The target was a DjlA N-terminal domain-containing co-chaperone from Rhodobacterales: MPFILGALALLGAAYFWYSRMRGAADMAGELMEAAGDVRAAARRFGYKLRRKEHPVDGVEEPVVAAAGIAEAFISLDDLPTRGQRTGILQGLQKAYRVDLNGAEEAAVLGRWLVGQCGAPDAAISRIVKKLHSLGGQGALQPLLTVLDTAAGAEGGSLGPRQQEALAEISRRFGV

The starting binder was a 113-residue nanobody: QVQLQESGGGLVQPGGSLRLSCAASGTTDPLIMPGWYRQAPGKERELVASILVGGDADYAESVEGRFTISRDNVKNTLYLQMNSLKPEDTAMYYCRDRVTGSWGQGTQVTVSS

The two are predicted to dock like this:
């Protein structure tokens, strides 16, 4: 019995190390040139980008997609405030049950993804499509929690482009 | 066009209860980010309670524990159960969907000692 347990531990360690190395080898050149914090976030969330794919296509975790949508959302009408960025982190922790560090890393990768899409409205359109493909109908409620929290306290008015983005998101999810 | 109609307001003694309703028409789709707001004379309109389409609710500190927001997606109707009413709760109450920006006409709640 001790030799069987030791062998399983070695196989587990080898598989973990192999999976880690293989993930790094799958990164596209654009990601390899990204800042170290973006690359670390990509590794944490199992981000997989292949040559000739759009960077959004590499998203594997819904929390990363939600972070990207939220980062674009707060940029639609004006420059993001510190309160709105804090709201994204709080919303991600609540909706996806990640700790603060996980929320910060999702936001780092999310901002990088938005930059790869050009304008914030284009980013929302592309990333929402990806989020829907990852989580189906069930992905809507956590996303709305993040966006509501990011938009600020007391249910204040949304900007006109934010209203349009929420209408588009609703149509994507059939609501 | 989405149209919102509030009802259920009235005059009530302190400690009493009222239930407000907000019927949405002009759509069969559920409201996404609806909420109840209130405006007392001479004051700014404030959020009282909100509820996301999936059911997650938030409340202003001044009403938490006393008010309950709920929704019926089949009837496309938003509710506010108001218990333990205080004179400070006297206001015109409005429903609004944050996404569409639409406001209802309002329903008056008066809590008179």
């Amino acid at each position: 019995m001790p030799f069987i347990l030791g062998a399983l531990a070695l196989l587990g360690a080898a598989y973990f190390w192999y999976s880690r190395m293989r993930g790094a080898a799958d990164m596209a050149g654009e990601l390899m040139e990204a800042a170290g914090d973006v690359r670390a976030a990509a590794r944490r969330f199992g981000y997989k980008l292949r040559r000739k794919e759009h960077p959004v296509d590499g998203v594997e975790e819904p929390v990363v997609a939600a972070a990207g949508i939220a980062e674009a959302f707060i940029s639609l009408d004006d420059l993001p405030t510190r309160g709105q960025r804090t709201g994204i982190l709080q919303g991600l922790q609540k909706a996806y049950r990640v700790d603060l560090n996980g929320a910060e890393e999702a936001a780092v990768l999310g901002r990088w993804l938005v930059g790869q899409c050009g304008a914030p409205d284009a980013a929302i359109s592309r990333i929402v499509k990806k989020l829907h493909s990852l989580g189906g109908q069930g992905a809507l409620q956590p996303l709305l929690t993040v966006l509501d929290t990011a938009a600020g306290a007391e249910g204040g008015s949304l900007g006109p482009r934010q209203q349009e983005a929420l209408a588009e998101i609703s149509r994507r999810f059939g609501v | 066009q989405v149209q919102l109609q509030e009802s259920g307001g009235g005059l009530v003694q302190p400690g009493g209860s009222l239930r407000l309703s907000c019927a949405a028409s002009g759509t069969t789709d559920p409201l996404i980010m609806p909420g109840w707001y209130r405006q007392a004379p001479g004051k700014e309109r404030e959020l009282v309670a909100s509820i996301l389409v999936g059911g997650d609710a938030d409340y202003a500190e001044s009403v938490e524990g006393r008010f309950t927001i709920s929704r019926d997606n089949v009837k496309n109707t938003l509710y506010l159960q108001m218990n333990s009413l205080k004179p400070e709760d006297t206001a015109m109450y409005y429903c609004r969907d944050r996404v569409t920006g639409s406001w209802g006409q309002g329903t008056q709640v008066t809590v008179s000692s």

The site was a largely helical surface on which the target's Leu144, Leu147 and Leu166 formed a hydrophobic patch beside the acidic Asp148, with Gln141, Thr145 and a loop carrying Ser157 and Leu158 nearby. Numbering here runs sequentially along each chain, without an antibody scheme. All the structures and binding effects below were predicted computationally, and none was measured.

At the start, the nanobody's CDR1 laid Ile32 and Met33 on the leucine patch. In CDR2, Leu52 rested against the helix bearing the target's Leu144, the Gly54 backbone and Asp56 hydrogen-bonded to its Gln141, and Asp58 paired with its Lys94. In CDR3, Arg96 hydrogen-bonded to the target's Ser157, Arg98 formed a salt bridge with Asp148, and Val99 touched Leu166. Each candidate was built on the best design so far, the template, and compared with it.

The first candidate carried L52F, replacing a leucine that lay against the target's Leu144, Thr145 and Asp148. The edit was predicted to improve binding, and it entered the template. Phe52 kept Leu144 and Asp148, while the binder's Ile32 gained contact with Leu166. The Gly54 hydrogen bond disappeared, but so did an unfavorable approach of the binder's Asp58 to the like-charged Asp148. The broader ring may have seated the nanobody a little differently.

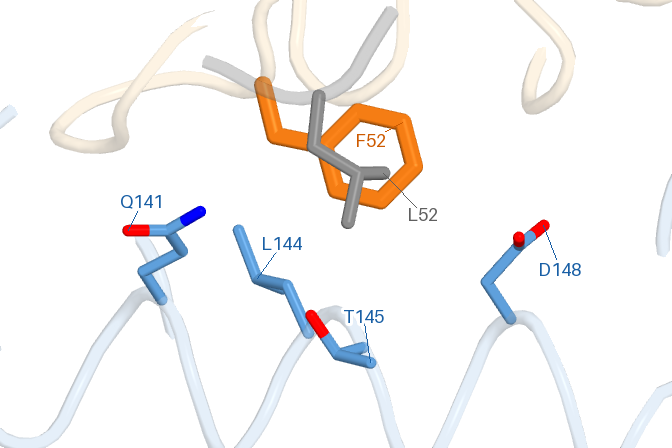
L52F is shown with the target's Gln141, Leu144, Thr145 and Asp148, with the old side chain in gray, the new one in orange and target residues in blue. Here and below, any dashes link polar atoms that lie close in one sampled model; the text goes by what most predictions agree on, which may be fewer bonds.

R98K and T100K came next, both in CDR3. Arg98 had held the target's Asp148 by a salt bridge and hydrogen-bonded to the backbone of Asp148 and Gly152, whereas Thr100 only grazed Ser157. Predicted affinity decreased, and the template stayed as it was. Lys98 preserved the salt bridge without the backbone bonds, and Lys100 found no steady partner. A lysine amine probably could not replace the spread of donors on a guanidinium group, although the two edits were not separated.

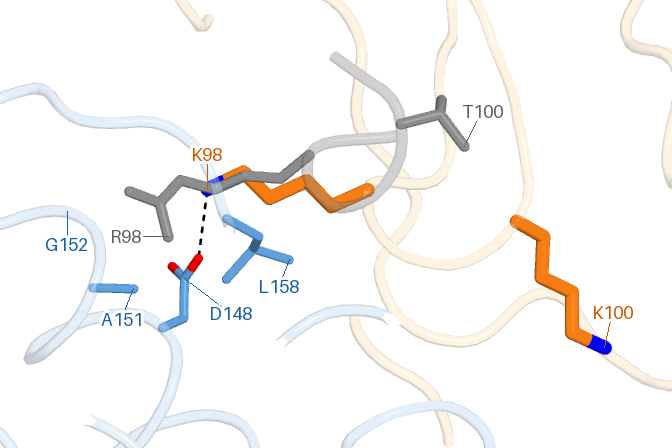
R98K and T100K are shown near the target's Asp148, Ala151, Gly152 and Leu158.

G54M put a long side chain on a CDR2 glycine that had just brushed the target's Leu140. The predicted effect was strongly negative. No reliable binding pose emerged, so there were no new contacts to read. The loop, with the neighbors it then had, may have been unable to accommodate methionine.

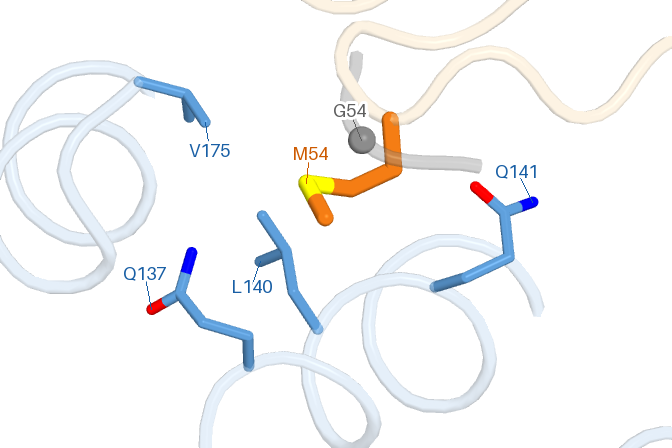
G54M is shown with the target's Gln137, Leu140, Gln141 and Val175.

V99W enlarged a valine that sat against the target's Gln163 and Leu166 and hydrogen-bonded to Gln163 through its backbone. This was predicted to impair binding severely, and the complex could not be modelled with confidence. An indole was plausibly too large for the space that valine occupied.

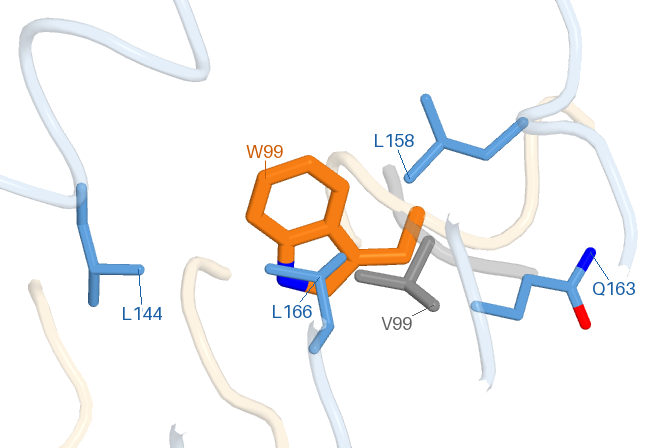
V99W is shown among the target's Leu144, Leu158, Gln163 and Leu166.

Another candidate combined V53L with R98G. Val53 had touched the target's Val175, and Arg98 had gripped Asp148 and the Gly152 backbone. Predicted affinity fell sharply. The nanobody adopted a different pose, with Leu53 against Asp148 and hydrogen-bonded to it through the backbone, and Gly98 only skimming Leu144 and Val175. Losing the arginine anchor seemed the likelier cause, though neither edit was tested alone.

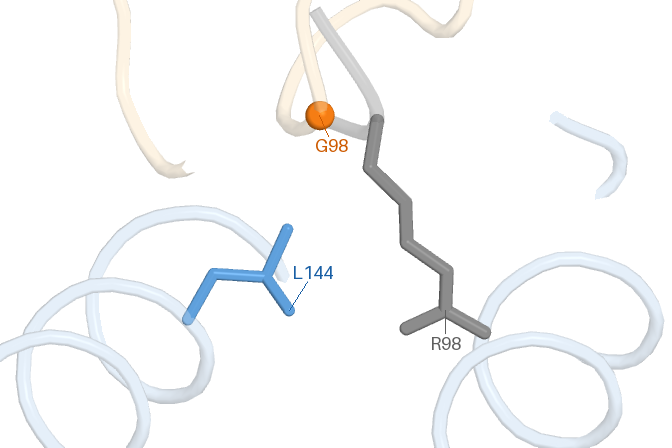
R98G is shown near the target's Leu144, with the old binder laid onto the new pose.

S50N and D56E were both conservative edits in CDR2. Ser50 had no lasting contact with the target, and Asp56 leaned on its Gln141. Together they were predicted to improve binding, and both joined the template. Asn50 still made no steady contact and Glu56 still lay against Gln141, while the binder's Arg96 gained a hydrogen bond to the backbone of the target's Gly156. The contacts at the edited positions did not explain the gain.

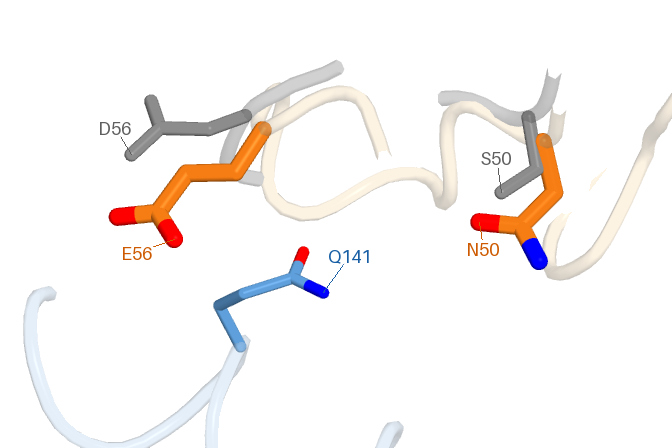
D56E and S50N are shown with the target's Gln141.

M33V with R98Y changed both residues that met the target's Asp148 from CDR1 and CDR3. Met33 had also covered Leu144 and Leu166, while Arg98 supplied the salt bridge and a bond to the Gly152 backbone. The predicted effect was very negative, with no dependable pose. Valine has less reach across the leucines and tyrosine lacks the positive charge, so either could have been responsible.

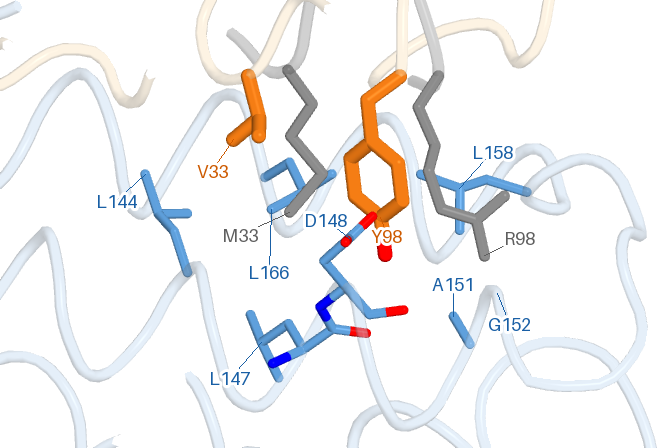
R98Y and M33V are shown with the target's Leu144, Leu147, Asp148, Gly152, Leu158 and Leu166.

F52H exchanged the ring lying on the target's Leu144 and Asp148 for a smaller, polar one. Predicted affinity dropped steeply, and the nanobody had no well-defined placement. In this template, histidine perhaps gave up hydrophobic contact without being positioned to make hydrogen bonds in return.

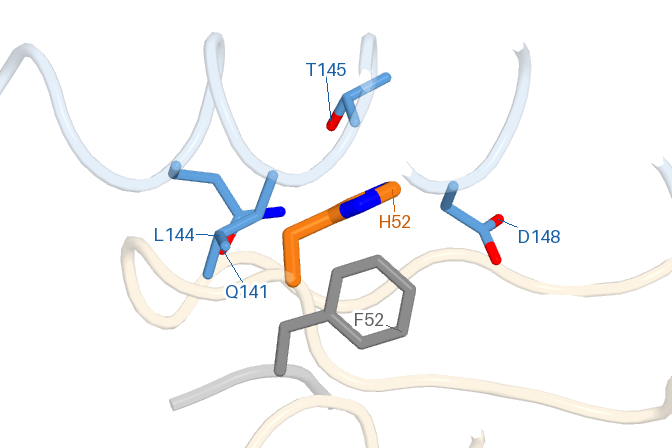
F52H is shown with the target's Gln141, Leu144, Thr145 and Asp148, with the variant laid onto the earlier design's pose.

F52A was paired with T100Y, removing that same ring from Leu144 and Asp148 and enlarging a threonine that lightly touched the target's Ser157 and Gln163. The pair was predicted to impair binding greatly. No trustworthy complex resulted. Alanine would presumably have left a gap over Leu144, but the tyrosine may also have contributed.

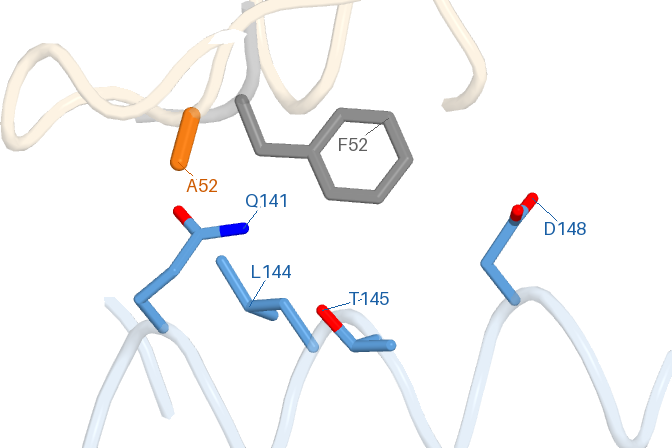
F52A is shown with the target's Gln141, Leu144, Thr145 and Asp148, with the variant laid onto the earlier design's pose.

M33F, F52H and G54M were then made together. Met33 had contacted the target's Leu144, Asp148 and Leu166, Phe52 had shared Leu144 and Asp148, and Gly54 had made only glancing contact with Leu140, Gln141 and Leu144. Predicted affinity increased, and all three edits passed into the template. Phe33 kept the methionine's partners. His52 hydrogen-bonded to Gln141 and Asp148 and also lay against Leu144 and Thr145, and Met54 reached Leu140. The binder's Val99 picked up Leu158, although Arg96 lost its bond to Gly156.

F52H and G54M had each been predicted to impair binding badly on their own, so their effects evidently depended on context. One reading is that a ring at position 33 supplied enough hydrophobic contact for histidine to take on a polar role, but M33F was never isolated and the credit belongs to the combination.

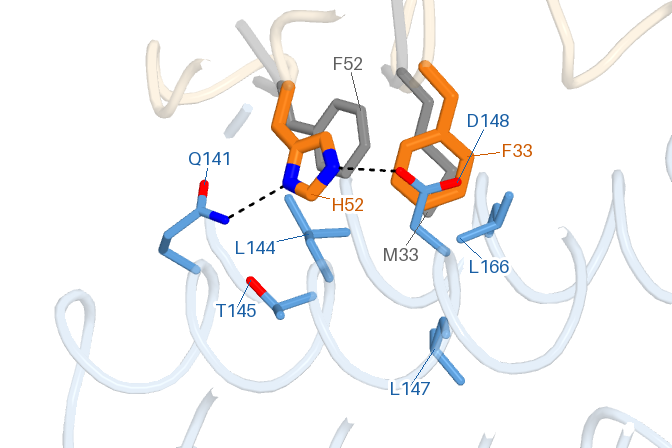
F52H and M33F are shown with the target's Gln141, Leu144, Thr145, Leu147, Asp148 and Leu166.

I32L, D58E and R98L touched every CDR. Ile32 had rested on the target's Leu166, Asp58 had paired with Lys94, and Arg98 had bound both the side chain and the backbone of Asp148. The predicted effect was heavily negative, and the pose became uncertain. The first two edits kept their chemical character, which made the loss of arginine's charge the main suspect without proving it.

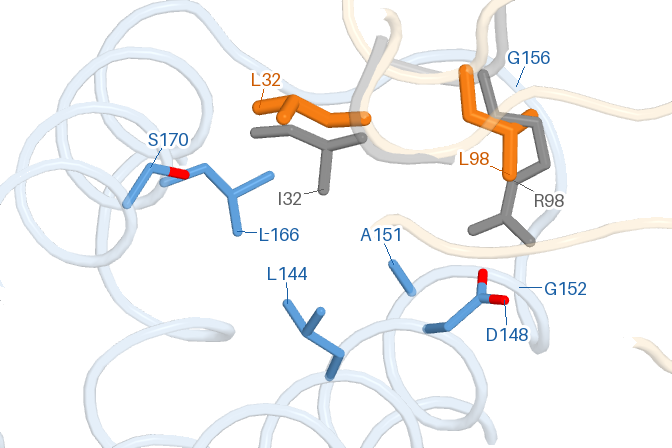
R98L and I32L are shown with the target's Leu144, Asp148, Gly152, Leu166 and Ser170, with the variant laid onto the earlier design's pose.

H52Y came with R96T. His52 had hydrogen-bonded to the target's Gln141 and Asp148 while lying on Leu144 and Thr145, and Arg96 had been only fleetingly near Gly156 and Ser157. Predicted affinity decreased substantially. Tyr52 still touched Gln141 and hydrogen-bonded to Asp148, but it lost Leu144, Thr145 and the bond to Gln141, and Thr96 had no steady contact. The longer ring probably fitted the helix less closely, though the loss of Arg96 could also have mattered.

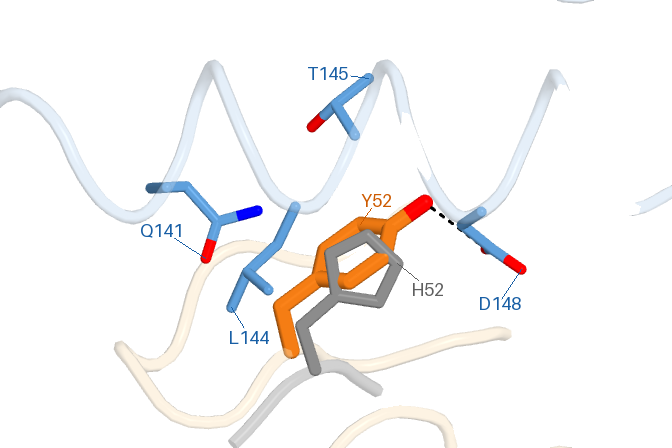
H52Y is shown with the target's Gln141, Leu144, Thr145 and Asp148.

H52R and R98K altered two side chains bonded to the target's Asp148, the histidine that also reached Gln141 and the arginine that made the salt bridge. They were predicted to impair binding markedly, leaving no credible pose. Both new residues were positive, which suggested that Asp148 needed the right geometry as well as an opposite charge.

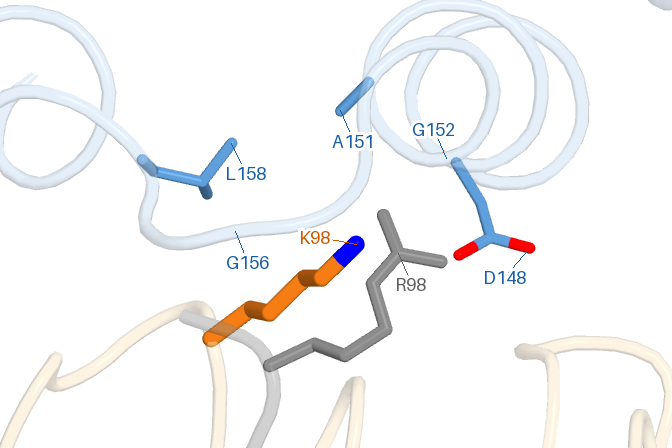
R98K is shown with the target's Asp148, Ala151, Gly152, Gly156 and Leu158.

H52F and E56A restored phenylalanine in place of the histidine bonded to the target's Gln141 and Asp148, and trimmed the glutamate lying against Gln141. The predicted loss of affinity was large, and no convincing complex was obtained. Phenylalanine had served in an earlier template, but beside Phe33 and Met54 it may have been crowded or unable to replace the hydrogen bonds. The missing glutamate was an equally open explanation.

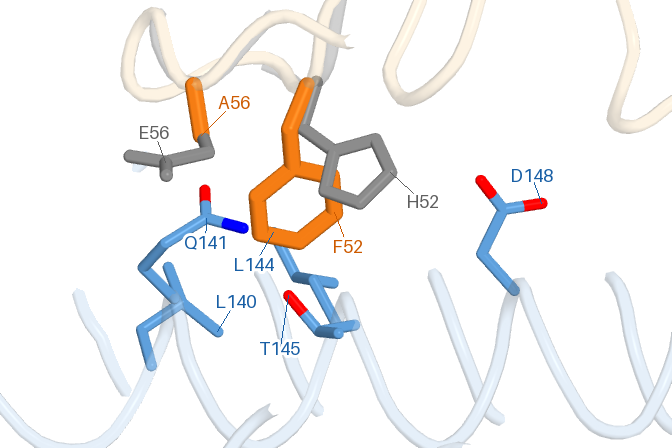
H52F and E56A are shown with the target's Leu140, Gln141, Leu144, Thr145 and Asp148, with the variant laid onto the earlier design's pose.

P34L was combined with V53L. Pro34 had no steady contact with the target, and Val53 only just reached its Leu144. The predicted effect was positive, and both edits were kept. Leu53 settled on Leu144 and Val175, while Leu34 stayed off the interface. Phe33 extended to the target's Leu147 and Leu158, and His52 traded its hydrogen bonds to Gln141 and Asp148 for bonding to Thr145. Glu56 left Gln141. Fuller coverage of the hydrophobic patch was the likely benefit, whether from the longer Leu53, a CDR1 freed of proline, or both.

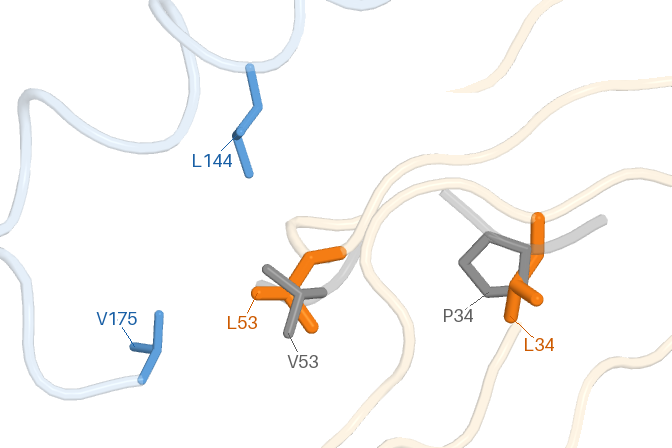
V53L and P34L are shown with the target's Leu144 and Val175.

That candidate was the best of the run, with a confidently modelled interface and a predicted affinity far above that of the start. It carried M33F, P34L, S50N, L52H, V53L, G54M and D56E: QVQLQESGGGLVQPGGSLRLSCAASGTTDPLIFLGWYRQAPGKERELVANIHLMGEADYAESVEGRFTISRDNVKNTLYLQMNSLKPEDTAMYYCRDRVTGSWGQGTQVTVSS

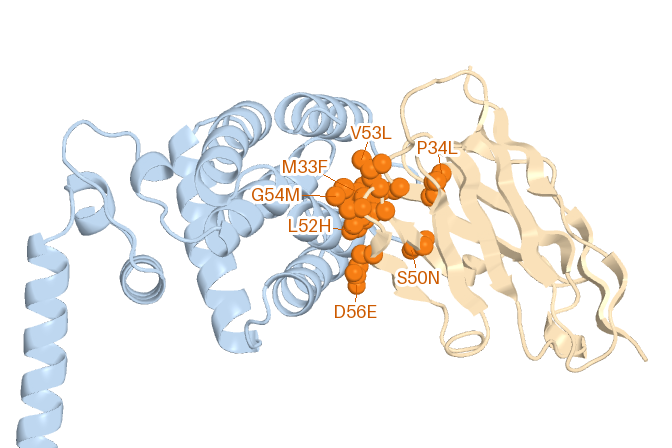
The whole final complex is shown with the target in pale blue, the binder in pale orange and the side chains that differ from the start as orange spheres.

For this target, the predictions favored broad hydrophobic cover of the leucine patch. The binder's Phe33 was central, spanning Leu144, Leu147, Leu158 and Leu166, with Ile32 on Leu166, Leu53 on Leu144 and Val175, and Met54 on Leu140. A compact Val99 suited the space beside Leu158, Gln163 and Leu166 and made a backbone hydrogen bond with Leu158.

Around that patch they favored arginine at position 98 for the target's Asp148, since every candidate that replaced it fared worse, though always alongside other edits. Position 52 suited a ring lying close against Leu144, with histidine also bonding to Thr145 in the final design. An acidic CDR2 side chain, finally Glu56, paired with the target's Lys94, which also bonded to the backbone of the binder's Ala57. The changes to avoid were tryptophan at 99, loss of Arg98, and probably alanine, tyrosine or arginine at 52. His52 and Met54 were favored only when introduced together with Phe33, so those three are best carried as a set.